# Tuning an antibody against an ANTAR domain-containing protein

The starting design is an antibody Fv, a pair of heavy and light variable domains, set against a mostly helical surface of an ANTAR domain-containing protein from Aurantimonas. Every structure and binding effect described here is predicted, and none is measured.

The target, possibly one domain of the full protein: MSIISMVVTVRRHAMSNDLHDAVEEVVIRAKQERTVLTLADAARQIAIARGDTDRRGDGDLMLALMKESARRGVAMRFN

The starting design: VH: QVQLVQSGAEVKKPGASVKVSCKASGYNIKFRSIHWVRQAPGQGLEWMGYIFAALGSIKYNEKFRGKATMTSDTSASTAYMELSSLRSDDTAVYYCARLKSSDSSGFYWGQGTTVTVSS VL: DIVMTQSPSTLSASVGDRVTITCKASQDINDDLAWYQQKPGKAPKLLISDASKLQSGVPSRFSGSGSGTEFTLTISSLQPDDFATYFCQQDFDTPYTFGQGTKLEIK

Backbone model:
Amino acid sequence: MSIISMVVTVRRHAMSNDLHDAVEEVVIRAKQERTVLTLADAARQIAIARGDTDRRGDGDLMLALMKESARRGVAMRFN
Amino acid sequence: QVQLVQSGAEVKKPGASVKVSCKASGYNIKFRSIHWVRQAPGQGLEWMGYIFAALGSIKYNEKFRGKATMTSDTSASTAYMELSSLRSDDTAVYYCARLKSSDSSGFYWGQGTTVTVSS
Amino acid sequence: DIVMTQSPSTLSASVGDRVTITCKASQDINDDLAWYQQKPGKAPKLLISDASKLQSGVPSRFSGSGSGTEFTLTISSLQPDDFATYFCQQDFDTPYTFGQGTKLEIK
Repeated sequence: MSIISMVVTVRRHAMSNDLHDAVEEVVIRAKQERTVLTLADAARQIAIARGDTDRRGDGDLMLALMKESARRGVAMRFN
Repeated sequence: QVQLVQSGAEVKKPGASVKVSCKASGYNIKFRSIHWVRQAPGQGLEWMGYIFAALGSIKYNEKFRGKATMTSDTSASTAYMELSSLRSDDTAVYYCARLKSSDSSGFYWGQGTTVTVSS
Repeated sequence: DIVMTQSPSTLSASVGDRVTITCKASQDINDDLAWYQQKPGKAPKLLISDASKLQSGVPSRFSGSGSGTEFTLTISSLQPDDFATYFCQQDFDTPYTFGQGTKLEIK
């Protein structure tokens, strides 16, 4: 198992209930307001709300938002 | 476990205001919307709106815009709803509620706060 | 606003009966419908989510069905504890709206 694979595994395991909650809430609201979810903007907003000042976690948040959006049938775009 | 505990019953005169509190435990109130729902005596339920503190988002049912003001204090794990310029027809039970997880519709509910407005 | 219409407004039944409560939406809401039980002086209790998903701790005699605009709540064998008012609620679009309620009275 590579160092990168171990880091990704730890990050998934360490993703807090707070971030999971925020991802669900953002996607649910986009579904109910019938808006297109801009993944990069949403990820940054959640990270800032959590107090994460660097962008190292934005990619993981974007992936989580994309998975939840697909699961709920929410239109999304990357930029 | 998720719990929402509301402030106690209030009796007010017309023209006054009231601020109902909803203390959350078992999760971080910042990252889940708090909804407010009212039930007038002998009547059904009306959704009043929500506040989502993480993004500073507030949505009101237009029926209650200008009547209700929703706020939160995330450090105290408490959401608030203030009703202004109270009238007798504002007499109701007011509930705070939190949406359940992504795999279900519906809410966890507070126990309700009775607000009585009488002259 | 999406109007939710319940029928009947009052339902009288005996212990052991099968009862059915209907909820109609004024537009297609997919399966974004919940059923609640409310007893006097208490907050609503969620029974069914997503039209048919039974919540943990809810007796299996409760079931929900339907999609689109017509939904039913069924209690297969009515028990004394089931005396309550039942509400449907849509969470498809804001403002979220509730049916006017069905009061279930046990003979």

Residues are numbered sequentially along each chain, not by an antibody convention. Those labelled heavy or light belong to the binder.

At the center, heavy R32 forms salt bridges with the target's acidic D21, E24 and E25, while heavy S33 hydrogen-bonds to E25. Heavy F31 nestles among target D18, A22, A49 and R50, and heavy Y50 and F52 lean on target R29. The third heavy loop reaches target E24, I28, R71 and R72. Light D32, Y96 and D93 meet target K31, Q32 and R34, respectively.

Each variant is built on and compared with the incumbent, the best design so far.

## 1. Heavy L99K + S102Q

The predicted outcome for heavy L99K + S102Q is a loss against the incumbent. Heavy 99 trades hydrophobic contact with target I28 for a salt bridge to E24, and heavy 102 gives up hydrogen bonds to target E24, R71 and R72. The antibody shifts, and the new charge pairing apparently cannot cover the combined cost.

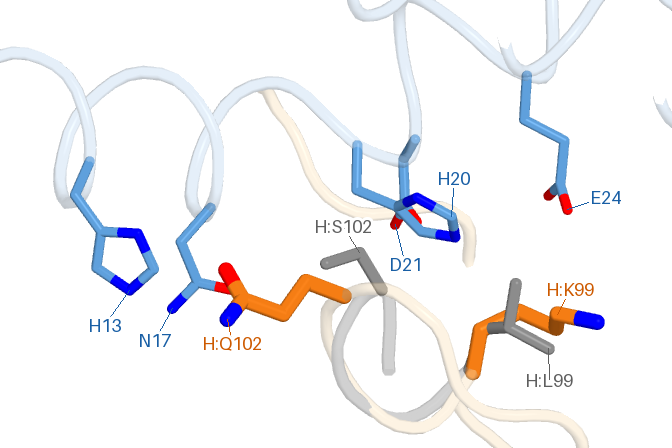
Heavy L99K + S102Q near target N17, H20 and E24, with old side chains gray, new ones orange and target residues blue. These views use one predicted model apiece and draw its polar contacts as dashes; some don't hold up in repeat predictions, and the text doesn't count them.

## 2. Heavy F52M + S57A

For heavy F52M + S57A, binding is expected to fall. Methionine keeps the phenylalanine's contact with target E25 but loses R29, which heavy 57 only grazes before and after. A flat ring may suit the arginine better, though neither mutation is tested alone.

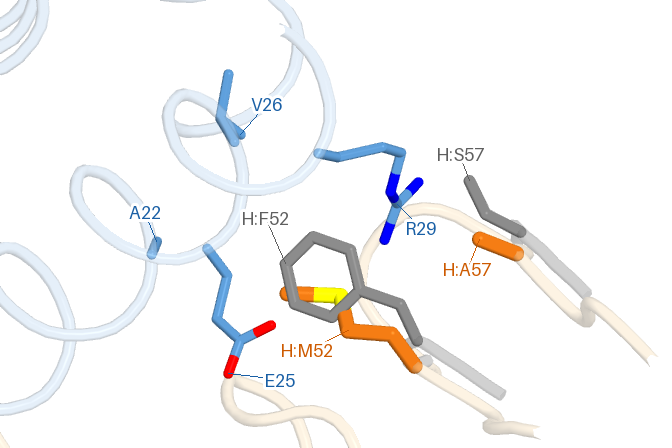
Heavy F52M + S57A with target E25, V26 and R29.

## 3. Heavy S101Q + S102W

Given heavy S101Q + S102W, the antibody is predicted to bind far worse. In the incumbent, heavy S101 skims target E24, and heavy S102 hydrogen-bonds to target E24, R71 and R72. Tryptophan may be too bulky there, but the variant cannot be placed reliably enough to tell.

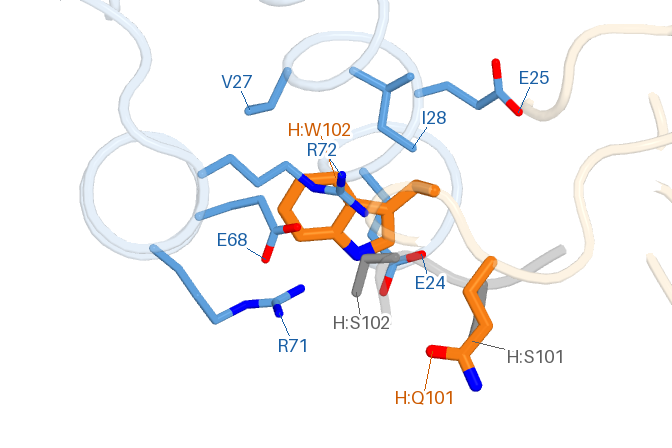
Heavy S101Q + S102W laid onto the incumbent's pose, near target E24, R71 and R72.

## 4. Heavy R32Y

With heavy R32Y, computed binding comes out far weaker than the incumbent's, and no dependable binding arrangement emerges. Neutral tyrosine cannot reproduce the arginine's salt bridges to target D21, E24 and E25. Since nothing else is mutated, the positive charge facing this acidic patch looks like an anchor for the interface.

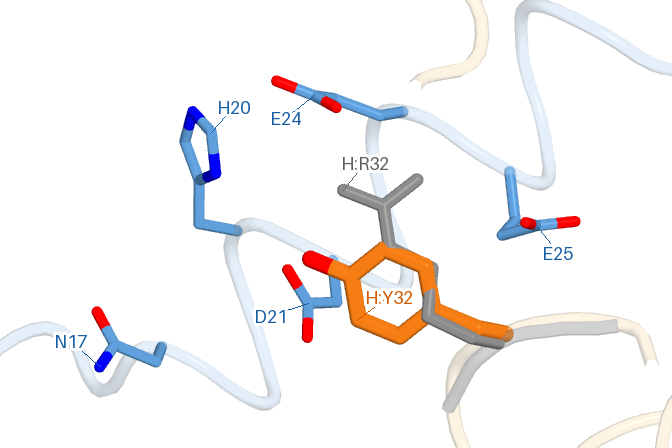
Heavy R32Y laid onto the incumbent's pose, facing target D21, E24 and E25.

## 5. Heavy S57Y + L99Y

Next is heavy S57Y + L99Y, modelled as a looser binder than the incumbent. Heavy Y57 lies against target E25, V26 and R29, where serine hardly reached, but heavy Y99 loses the leucine's contact with target I28. The antibody shifts, and heavy F31 parts from target A22. Both replacements of heavy L99 accompany a shift and a loss, hinting that leucine helps seat the binder, though each has a companion mutation.

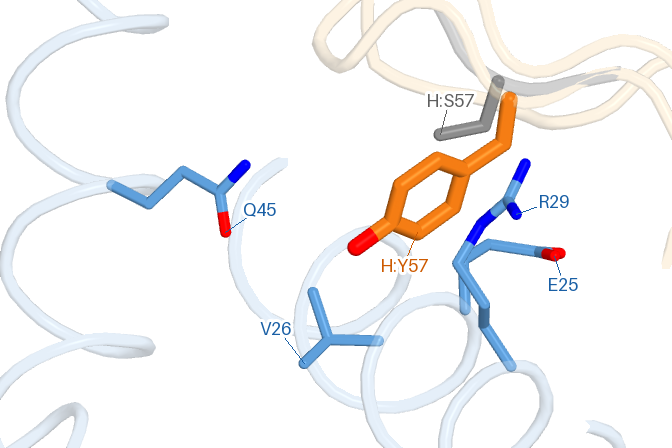
Heavy S57Y near target E25, V26 and R29, with the old binder laid onto the new pose.

## 6. Heavy F52K + L55H

Heavy F52K + L55H registers as a large predicted regression. The original side chains rest against target E25, R29 and Q45, while the variant's placement is too uncertain to read. One possibility is that lysine brings an unwelcome positive charge toward R29, but the histidine could also contribute.

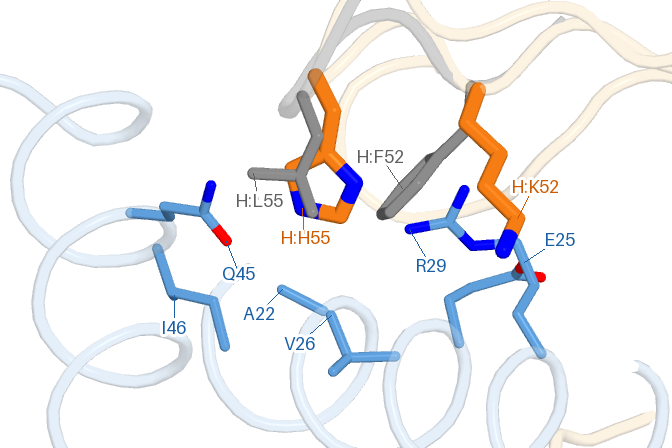
Heavy F52K + L55H laid onto the incumbent's pose, near target E25, R29 and Q45.

## 7. Heavy S101E

For heavy S101E, the computed result is a loss. A serine that only brushes target E24 becomes a negative charge close to target D21, so repulsion is the likely cause. Farther away, light D32 loses its salt bridge to target K31.

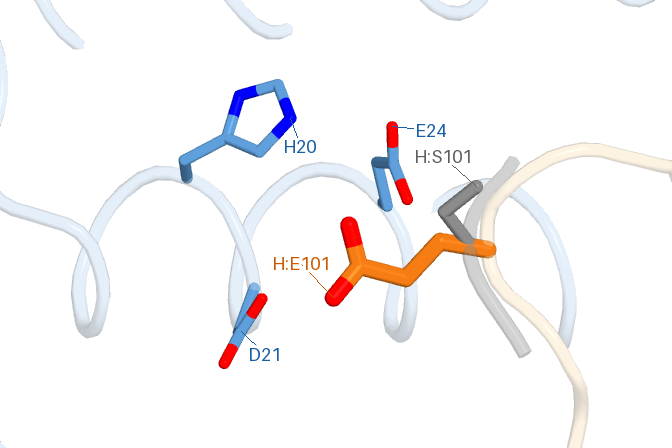
Heavy S101E beside target H20, D21 and E24.

## 8. Light Y96R

With light Y96R, binding is expected to drop. Arginine still hydrogen-bonds to target Q32 but lacks the ring's snug contact, and heavy N28 lets go of target D18. A positive charge may be a poor match for a stretch of target that includes K31 and R34, although the contacts do not settle the cause.

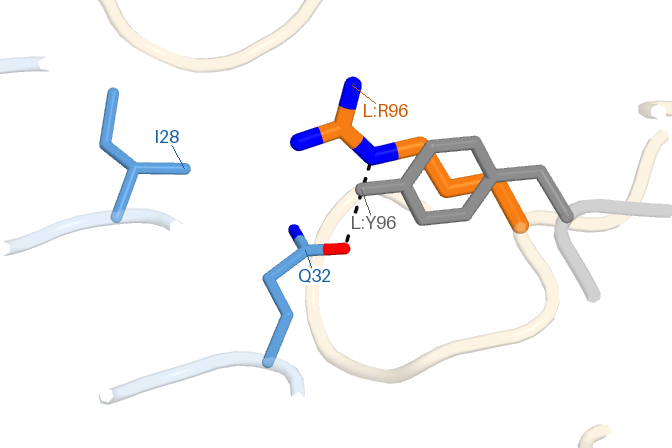
Light Y96R with target I28 and Q32.

## 9. Heavy F31Y + L55Y

If the antibody carries heavy F31Y + L55Y, it is predicted to bind much worse. The incumbent tucks heavy F31 among target D18, A22, A49 and R50, and sets heavy L55 against target Q45. Both side chains grow, so crowding is plausible, but there is no trustworthy pose to show where.

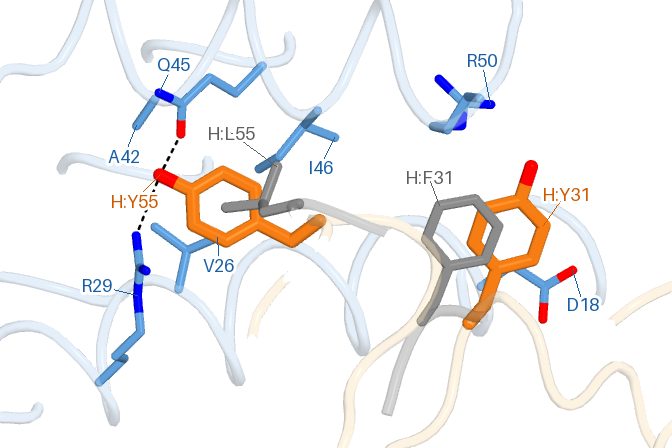
Heavy F31Y + L55Y with target D18, V26, Q45 and R50.

## 10. Heavy S101Y + S102H

With heavy S101Y + S102H, modelled binding comes out about equal to the incumbent's. The tyrosine settles against target E24 and I28, while the histidine forfeits the serine's hydrogen bonds to target E24, R71 and R72. Gain and loss may cancel, or those bonds may matter little. The starting design remains the incumbent.

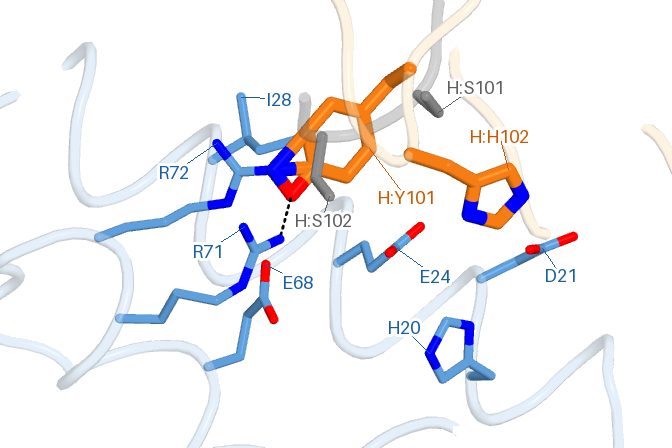
Heavy S101Y + S102H near target E24, I28, R71 and R72.

## 11. Heavy F31Y + A54L

Here the variant is heavy F31Y + A54L, and it is predicted to bind more tightly than the incumbent. Heavy Y31 occupies much the same site as the phenylalanine and adds a hydrogen bond to the backbone of target A49. Where alanine scarcely reached A49, heavy L54 spreads across target A22, I46 and A49, a hydrophobic patch well suited to leucine.

These gains seem to outweigh heavy N28 losing target D18, though the credit cannot be divided. The result also casts suspicion on heavy L55Y in variant 9. Both mutations carry forward.

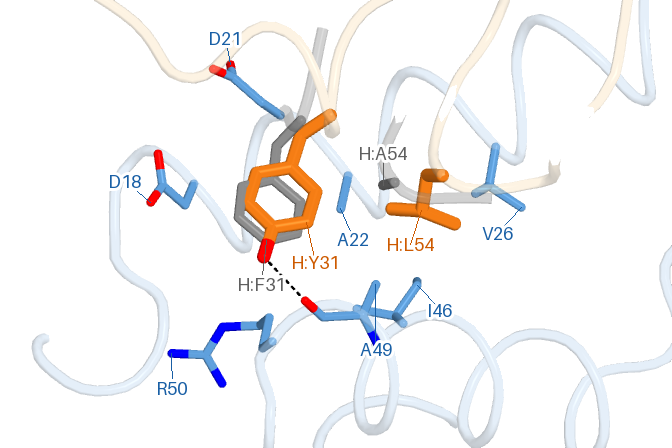
Heavy F31Y + A54L among target D18, A22, I46, A49 and R50.

## 12. Heavy L55Q

Heavy L55Q is a computed improvement on the new incumbent. Leucine rests against target V26 and Q45, whereas glutamine hydrogen-bonds to Q45. Amides can both donate and accept hydrogen bonds, which probably makes glutamine the better partner for the target's own amide. The mutation is kept.

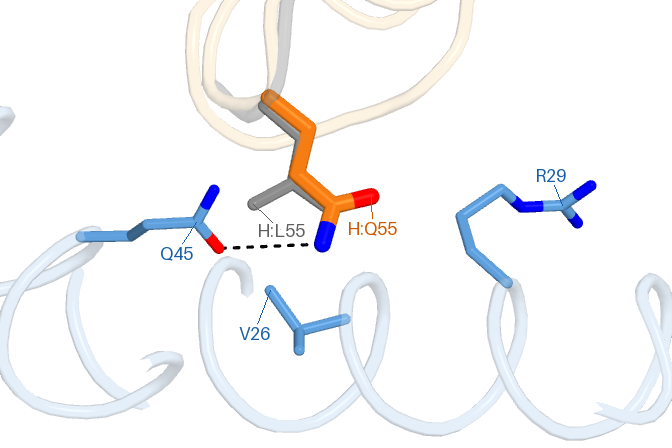
Heavy L55Q with target V26, R29 and Q45.

## 13. Heavy D103P

The predicted outcome for heavy D103P is a wash. The salt bridge to target R71 disappears, and proline makes no lasting contact, while heavy S101 gains a hydrogen bond to target D21. That bridge appears dispensable, but the incumbent stays.

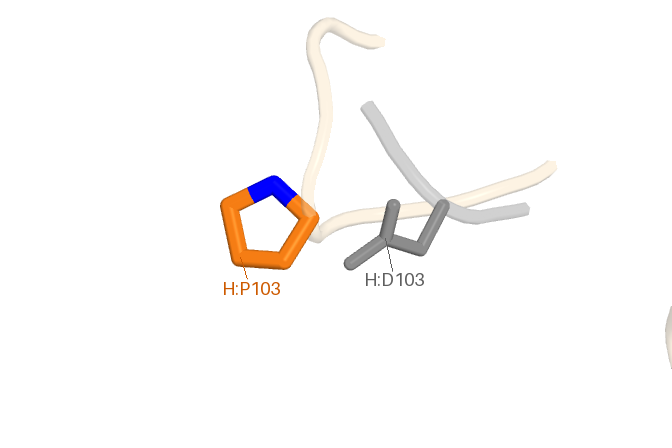
Heavy D103P, with the old binder laid onto the new pose and no target residue close enough to draw.

## 14. Heavy I58T + light D93E

For heavy I58T + light D93E, binding is expected to hold steady. Heavy 58 has no persistent contact in either form, and light E93 preserves the salt bridge to target R34, as a conservative swap might. New contacts elsewhere, including a backbone hydrogen bond between light T94 and target Q32, bring no net benefit. Neither mutation is kept.

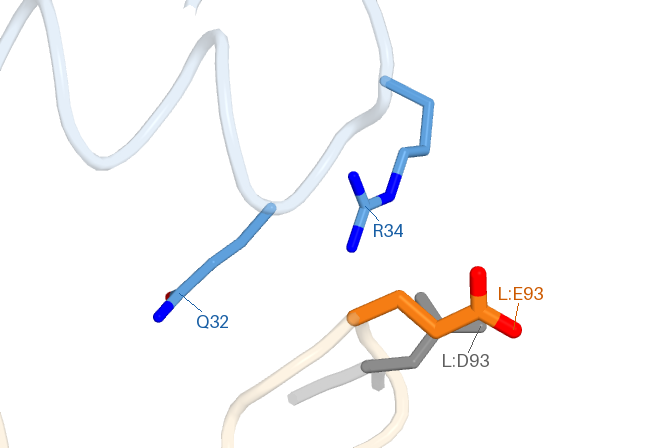
Light D93E beside target Q32 and R34.

## 15. Heavy S33I + light F92I

Given heavy S33I + light F92I, the antibody is predicted to bind worse. Heavy I33 keeps its backbone hydrogen bond to target E25 but puts hydrocarbon where the serine's hydroxyl bonded to that acid. Light 92 makes only glancing contact with target Q32 either way. The lost hydroxyl is the likelier cause, though this variant does not isolate it.

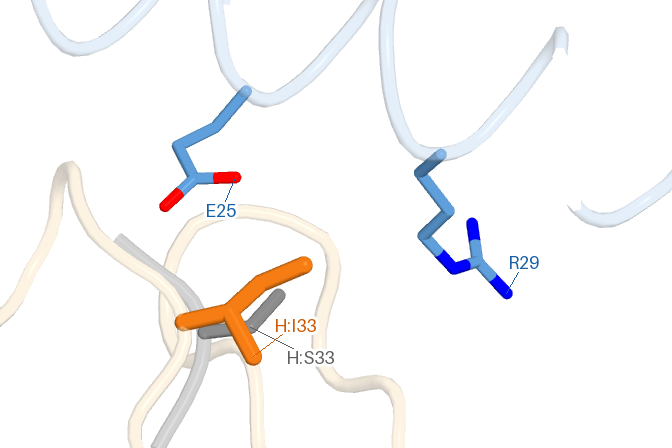
Heavy S33I with target E25 and R29.

## 16. Heavy S33H

With heavy S33H, computed binding comes out far weaker. Histidine hydrogen-bonds to target D21 as well as the serine's partner E25, but the antibody sits in a different pose. The ring probably does not fit the serine's space, and extra bonds at one residue need not compensate for rearranging an interface.

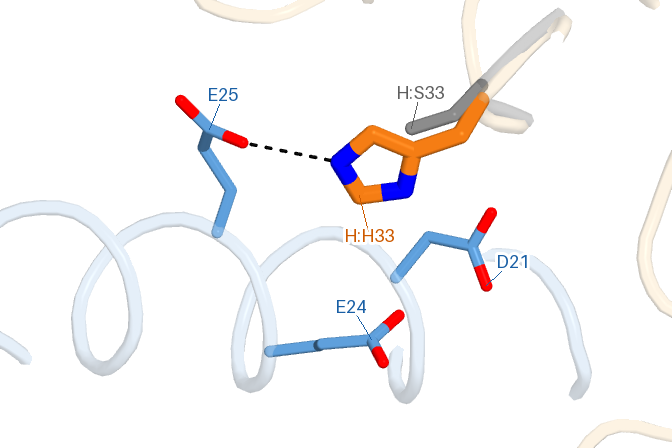
Heavy S33H near target D21, E24 and E25, with the old binder laid onto the new pose.

## 17. Light D93Q + Y96L

The variant light D93Q + Y96L is modelled as a tighter binder than the incumbent. Light Q93 lies along target R34 without the former salt bridge, and light L96 only grazes target Q32, losing the tyrosine's hydrogen bond. Those local changes do not explain the gain.

Elsewhere, heavy Y50 meets target E33, heavy L54 picks up contact with target A22, and light T94 bonds backbone to backbone with target Q32. The interface may settle better, but the same contacts appear in variant 14 without benefit. Both mutations are kept.

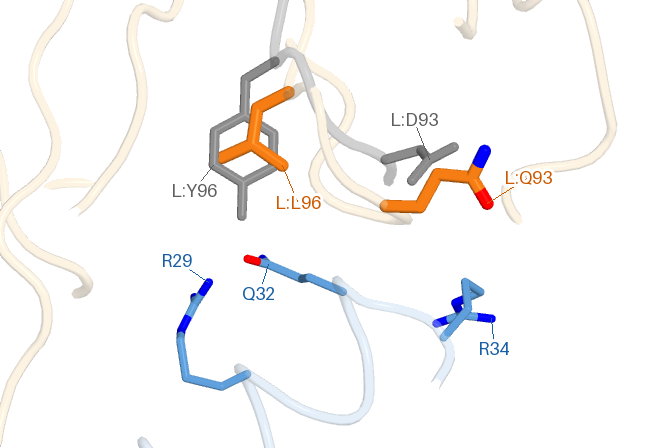
Light D93Q + Y96L with target R29, Q32 and R34.

## The resulting design

The best design carries heavy F31Y + A54L + L55Q and light D93Q + Y96L. It is predicted to bind far better than the start, with a confidently modelled interface.

Its sequence: VH: QVQLVQSGAEVKKPGASVKVSCKASGYNIKYRSIHWVRQAPGQGLEWMGYIFALQGSIKYNEKFRGKATMTSDTSASTAYMELSSLRSDDTAVYYCARLKSSDSSGFYWGQGTTVTVSS VL: DIVMTQSPSTLSASVGDRVTITCKASQDINDDLAWYQQKPGKAPKLLISDASKLQSGVPSRFSGSGSGTEFTLTISSLQPDDFATYFCQQDFQTPLTFGQGTKLEIK

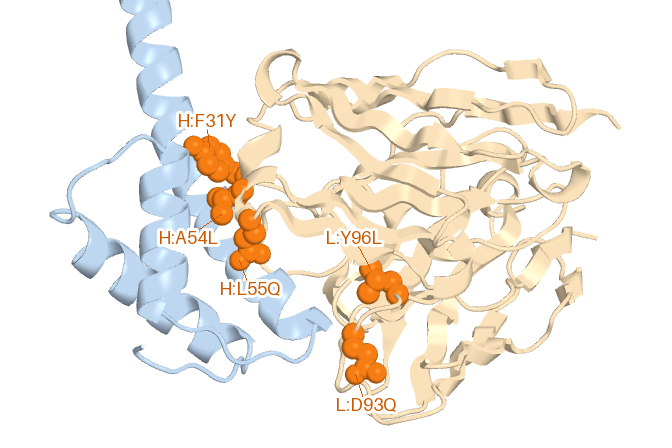
The whole complex, with the target pale blue, the binder pale orange and side chains that differ from the start as orange spheres.

## What this target wants

The predictions favor arginine at heavy 32, facing target D21, E24 and E25, with a small hydrogen-bonding serine at heavy 33. Around that core, they favor tyrosine at heavy 31 together with leucine at heavy 54, covering the target's A22, I46 and A49 patch, and glutamine at heavy 55 to bond with target Q45. Paired mutations also suggest keeping an aromatic ring at heavy 52 against target R29 and leucine at heavy 99 against target I28.

Along target Q32 to R34, the preferred combination is neutral glutamine at light 93 with leucine at light 96. Heavy 101 to 103 tolerate some changes, though none tried improves predicted binding.

The predictions argue against removing the charge at heavy 32, enlarging heavy 33, placing an acid at heavy 101 or putting arginine at light 96. Rings at heavy 55 and tryptophan at heavy 102 also look risky, although each appears only alongside another mutation.